Designing a minibinder against a putative beta-ketothiolase subunit

The target is the putative beta-ketothiolase beta subunit from Nitrososphaerota. Its site spans beta strands and neighbouring loops and helices.

Target sequence: MGRCMMMSISREEFVAKLKEGKVLLYRCRRCNNLQLATIVFCRKCNSDEFEVVEEKGEGKVVTFTILYVPPEGYEKYAPYGWAVVRLDSGVNISGFIDVKSAKDLPLNSRVKIVDYDGRGIVLKAEDNTSNSNSSSNSK

Starting 64-residue minibinder: SDDFADDENYRAMYEALFGDGEGADLFDQLGVSDEERERFKKATASNPKAFAEMPAWLQENQLR

Modelled complex:
Amino acid sequence: MGRCMMMSISREEFVAKLKEGKVLLYRCRRCNNLQLATIVFCRKCNSDEFEVVEEKGEGKVVTFTILYVPPEGYEKYAPYGWAVVRLDSGVNISGFIDVKSAKDLPLNSRVKIVDYDGRGIVLKAEDNTSNSNSSSNSK
Amino acid sequence: SDDFADDENYRAMYEALFGDGEGADLFDQLGVSDEERERFKKATASNPKAFAEMPAWLQENQLR
Repeated sequence: MGRCMMMSISREEFVAKLKEGKVLLYRCRRCNNLQLATIVFCRKCNSDEFEVVEEKGEGKVVTFTILYVPPEGYEKYAPYGWAVVRLDSGVNISGFIDVKSAKDLPLNSRVKIVDYDGRGIVLKAEDNTSNSNSSSNSK
Repeated sequence: SDDFADDENYRAMYEALFGDGEGADLFDQLGVSDEERERFKKATASNPKAFAEMPAWLQENQLR
């Protein structure tokens, strides 16, 4: 389906995918730059020819801070983390993560997108190995 | 209050955003010009309130 323009990803569709833990990206056909699908001209070469790519919202924390004094209206979330994450695709995003102190989220920790709320993109640290306590039938 | 008691974390974020690194890539992705970055850098260096608003500004600009 040759559609390299017009039908921009809506903010609504982008947010819906974030809530599923996914990120919609545009891959520039001219220079292969990847960017968020909310930006309709290539930030590197200004082309408008893209492929839509859907990626898991997973990556590594590249910087992190704790917000102890939040903006007005967000007091119930404090303290919470703000992080810059490099997604596995190489695209950087910023988001928020519910950790109580910096030691709970070492640099280069793996995180994933789990929601979008009033603050924005919500992140959670990935577990190491087991996803749950349940085996096939142990109780 | 405007307490920078945890300046270590604050400085790390400031350097990531305004230094040579991953923050520069984030600003590039959002289409923030070098002039705009310098203005943000100057405004936030002397105004902790303006800096505390950067996370919300970035969320808005990621979604347009």

Every structure and outcome here is a prediction, with no affinity measurement behind it. Each design alters the working design, the best so far. Residues belong to the binder unless marked as the target's.

1. Problem: L58 in helix 4 rests on target W82. In the tail, L63 lies against target R11, F14 and Y116, while R64 grazes the surface. What do L58G, L63M and R64Y do? Solution: The design scores below the start and is dropped. No reliable pose emerges, so contacts cannot explain why.

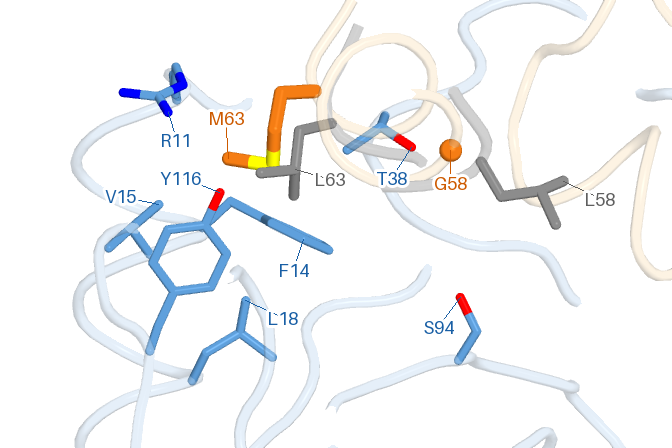
L63M and L58G near target R11, F14 and Y116, with old side chains gray, new ones orange and target residues blue. Here and below, any dashes link polar atoms that lie close in one sampled model; some don't hold up in repeat predictions, and the text doesn't count them.

2. Problem: Loop residue G31 skims target R43. What if G31H joins L58Y and L63T, which replace the same two leucines? Solution: This is a poorer predicted binder, also dropped. Its placement is uncertain. Both designs so far may miss a leucine, but neither isolates one.

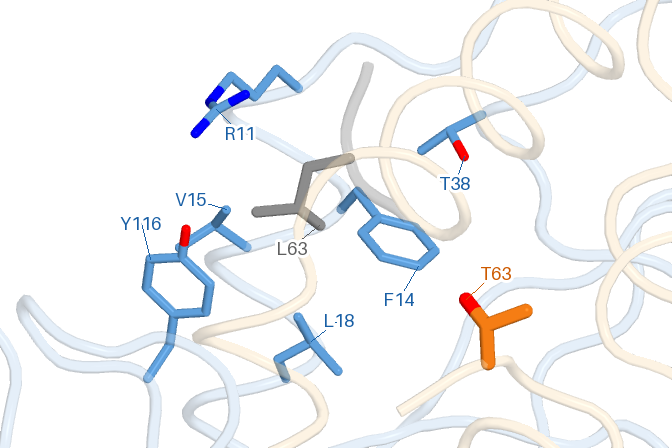
L63T laid onto the earlier pose, near target R11, F14 and Y116.

3. Problem: A16 in helix 1 touches target T63, and P55 in helix 4 meets target W82 and F96. How do A16S and P55L fare? Solution: The pair scores above the start and becomes the working design. S16 keeps its predecessor's contact, L55 lies on target L67 and W82, and K49 and A52 reach target V69 and P70. Leucine plausibly suits this hydrophobic patch and, unlike proline, can donate a helical hydrogen bond, though S16 may contribute.

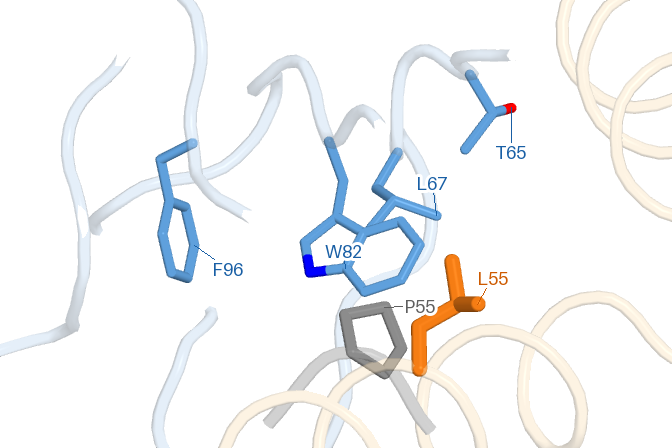
P55L beside target L67, W82 and F96.

4. Problem: G23 in helix 2 hardly reaches target V62 and N92. Does G23A matter? Solution: It gives a better predicted binder and is kept. The new methyl group meets target V84, probably filling a small gap while steadying the helix.

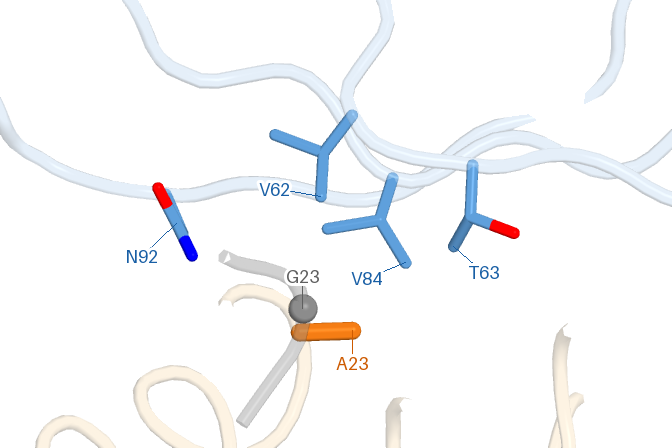
G23A among target V62, V84 and N92.

5. Problem: Q29 in helix 2 touches target V91 and N92, hydrogen bonding to the latter's backbone. What follows from Q29E with G31F, beside target R43? Solution: The result scores far below the working design and is discarded. E29 trades those contacts for a salt bridge with target R43, and F31 finds no lasting partner. Glutamate's side chain cannot donate the old hydrogen bond, which may matter, as may losing a flexible glycine.

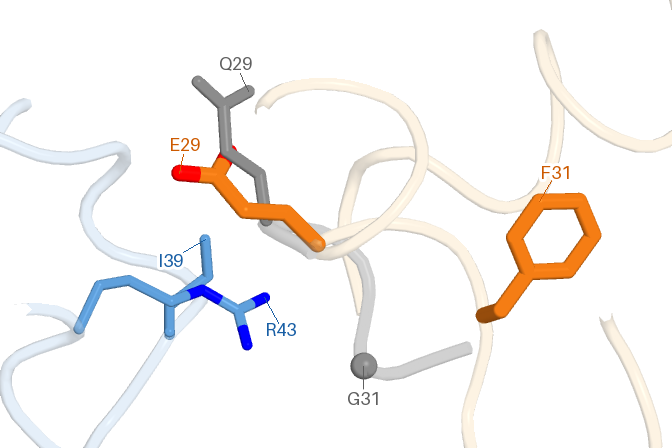
Q29E and G31F near target I39 and R43, with the old binder laid onto the new pose.

6. Problem: E22 in helix 2 forms a salt bridge with target R86. Tail residue Q62 hydrogen bonds to target S94 and T38, and R64 brushes the latter. What about E22G, Q62S and R64L? Solution: They make a poorer predicted binder and are dropped. All three new residues make only glancing contact, suggesting that glycine and serine are too short to replace the old polar links.

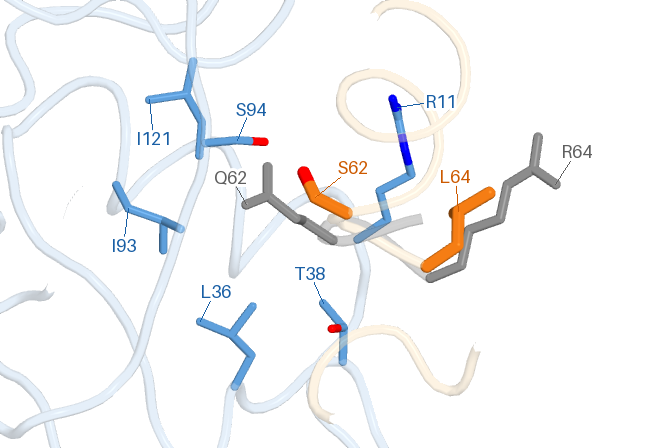
Q62S and R64L near target T38, I93 and S94.

7. Problem: M13 in helix 1 covers target T63, F64, T65 and W82, while L26 in helix 2 contacts target N92 and I93. How do M13Y and L26K compare? Solution: This design scores far below the working design and is set aside. No dependable pose shows why, though a bulky ring or a partly buried charge could be responsible.

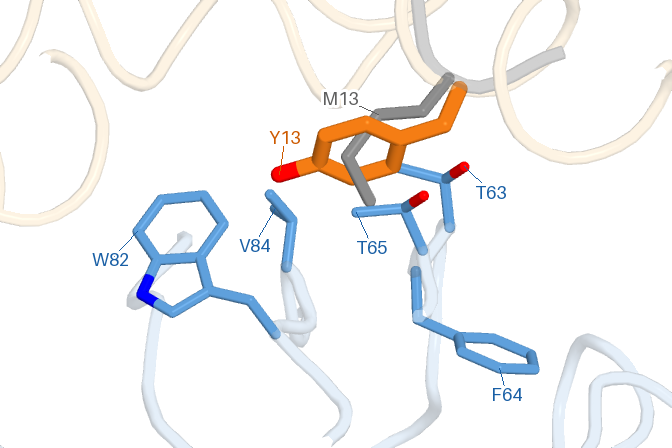
M13Y beside target T63, T65 and W82.

8. Problem: E22 pairs with target R86, and P48 in helix 4 touches target V69. What do E22D and P48E bring? Solution: The design scores about level, so the working design stands. D22 has backbone hydrogen bonds to target R86 and N92, and E48 still touches target V69. The salt bridge appears dispensable here.

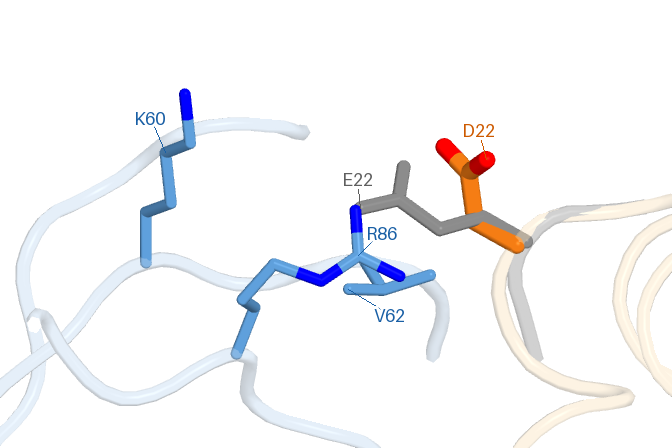
E22D near target K60, V62 and R86.

9. Problem: M13 and Q62 lie on the target's strands, and L63 against target F14. What happens with M13K, Q62L and L63E? Solution: A far poorer predicted binder results, and it is discarded. The pose shifts, with K13 on target F64, L62 stripped of hydrogen bonds and E63 paired with target R11. The new salt bridge apparently cannot offset the losses.

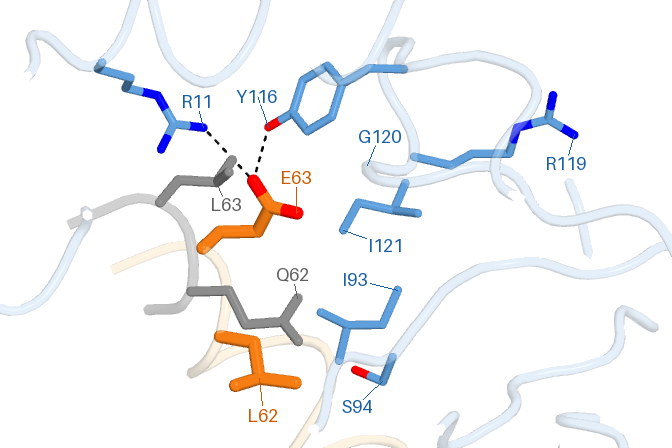
Q62L and L63E near target R11, S94 and Y116.

10. Problem: In helix 4, A52 nestles against target L67, P70 and P71, and E60 forms a salt bridge with target R11. Where do A52E and E60V lead, together with G31L in the loop? Solution: The design scores far below the working design and is dropped. Its pose is unresolved. Crowding a charge into alanine's nonpolar niche is one possible cause.

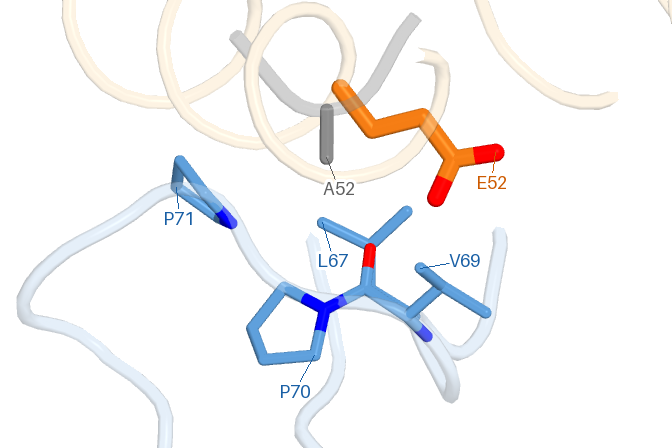
A52E laid onto the earlier pose, near target L67, P70 and P71.

11. Problem: E22 and E60 pair with target arginines, and Q59 in helix 4 touches target G120. What is the effect of E22M, Q59F and E60Q? Solution: This is a much poorer predicted binder and is not kept. F59 reaches target W82, R119 and G120, but both salt bridges vanish. Lost charge, added bulk or both may be to blame.

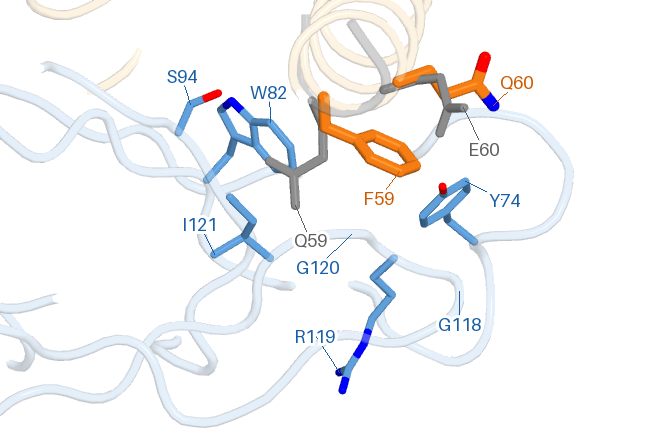
Q59F and E60Q near target W82, R119 and G120.

12. Problem: L58 now only brushes target W82, as R64 does target T38. Do L58I and R64K make a difference? Solution: Predicted binding is essentially unchanged, and neither is adopted. I58 settles against target W82 while K64 stays peripheral, so these conservative changes seem tolerated.

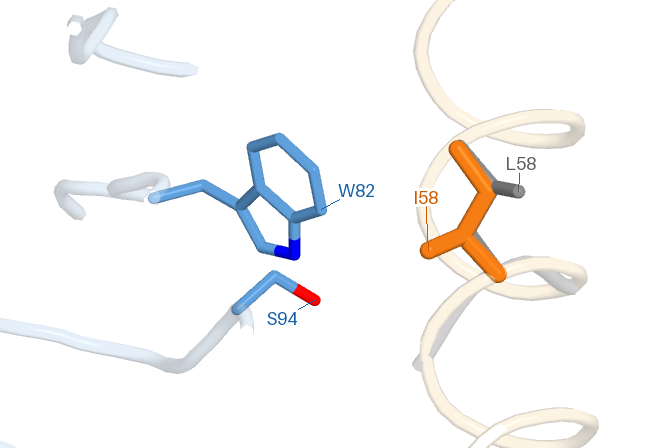
L58I beside target W82 and S94.

13. Problem: Y10 in helix 1 grazes target T65, M13 spreads across the target's strands, and E53 in helix 4 touches target P71. How do Y10E, M13A and E53A fare? Solution: They score above the working design and are carried forward. E10 makes a backbone hydrogen bond to target T65, which A13 also touches, while A53 makes little contact. L17 and A56 gain target W82 and Y74, respectively. Smaller side chains may let the helices settle, but no change is isolated.

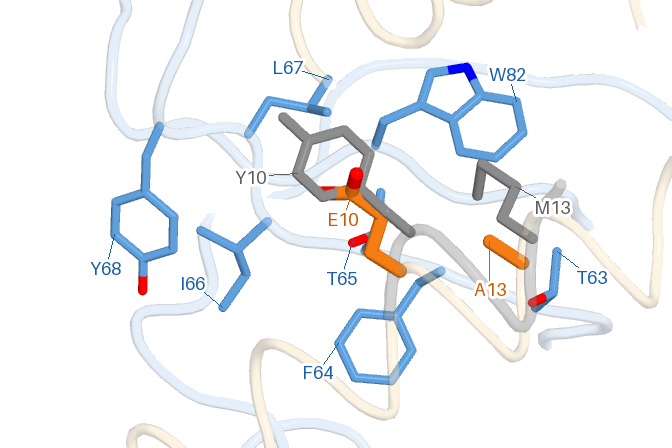
M13A and Y10E near target T65, Y68 and W82.

14. Problem: L17 in helix 1 rests on target W82, L30 in helix 2 skims target R43, and Q59 now meets target F96. What comes of L17I, L30S and Q59R? Solution: The design is a far poorer predicted binder and is dropped. I17 keeps its contact, S30 has no steady one, and R59 hydrogen bonds to the backbone of target R119. E10, D25 and Q29 all lose contacts, perhaps because the long arginine displaces the binder.

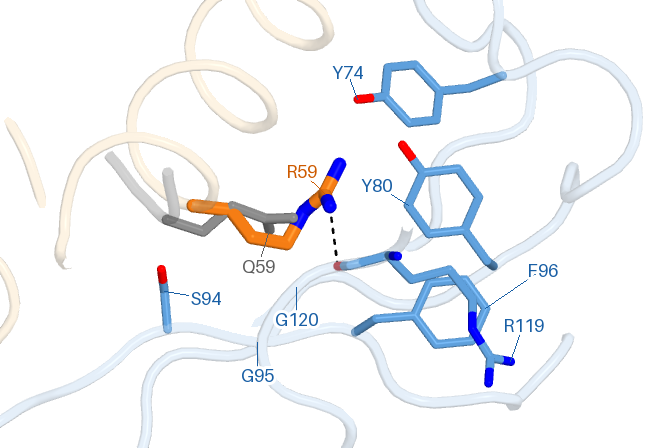
Q59R near target G95, F96 and R119.

15. Problem: A43 in helix 3 has no steady partner on the target, and Q59 touches target F96. What do A43E and Q59G yield? Solution: A better predicted binder, which becomes the working design. E43 stays out of contact and G59 nearly so. S16 gains a hydrogen bond to target T63 and D25 a salt bridge with target R43, although A23 leaves target V84. Removing bulk at 59 may improve the seating, but E43 could contribute too.

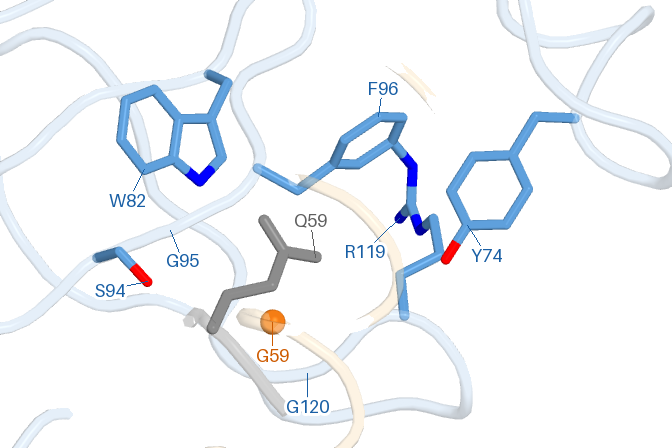
Q59G near target S94, F96, R119 and G120.

16. Problem: L55 sits against target L67 and W82. What does L55S do alone? Solution: It scores far below the working design, so leucine stays. S55 still touches target W82 but loses target L67, and the new bonds from S16 and D25 disappear. A small polar side chain probably cannot cover this hydrophobic patch.

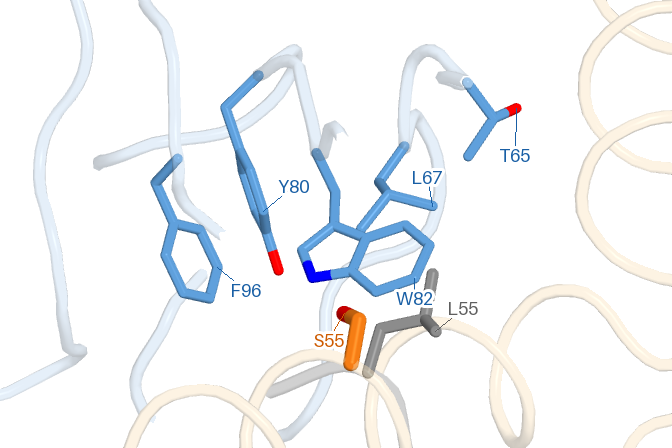
L55S beside target L67 and W82.

The best overall is design 15, a far better predicted binder than the start, with a confidently modelled interface. It carries Y10E, M13A, A16S, G23A, A43E, E53A, P55L and Q59G.

Final sequence: SDDFADDENERAAYESLFGDGEAADLFDQLGVSDEERERFKKETASNPKAFAAMLAWLGENQLR

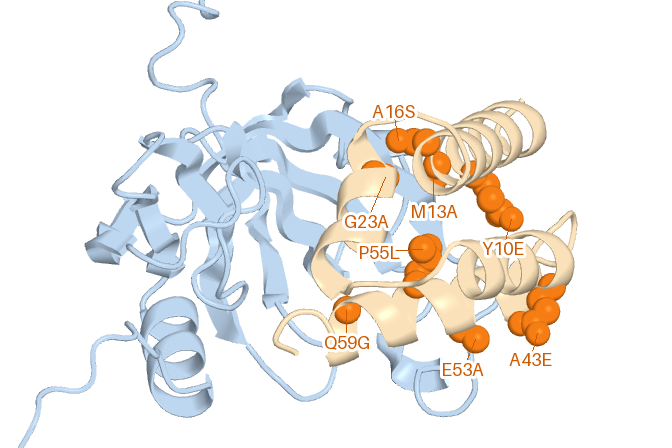
The final complex, with the target pale blue, the binder pale orange and side chains that differ from the start as orange spheres.

The predictions favor hydrophobic cover around target W82, supplied by L17, L26 and L55, with L55 also reaching target L67. Single changes support leucine at 55 and alanine at 23. Grouped changes suggest, less firmly, small residues at 13, 52 and 59, glycine at 31, and L63 against target F14 and Y116.

Around that core, they favor glutamines at 29 and 62 for hydrogen bonds to target N92 and S94, serine at 16 for target T63, and acidic residues at 22, 25 and 60 near the target's arginines. They disfavor serine at 55 and, more tentatively, bulk at 13, 31 or 59 and charge at 26, 29, 52 or 63.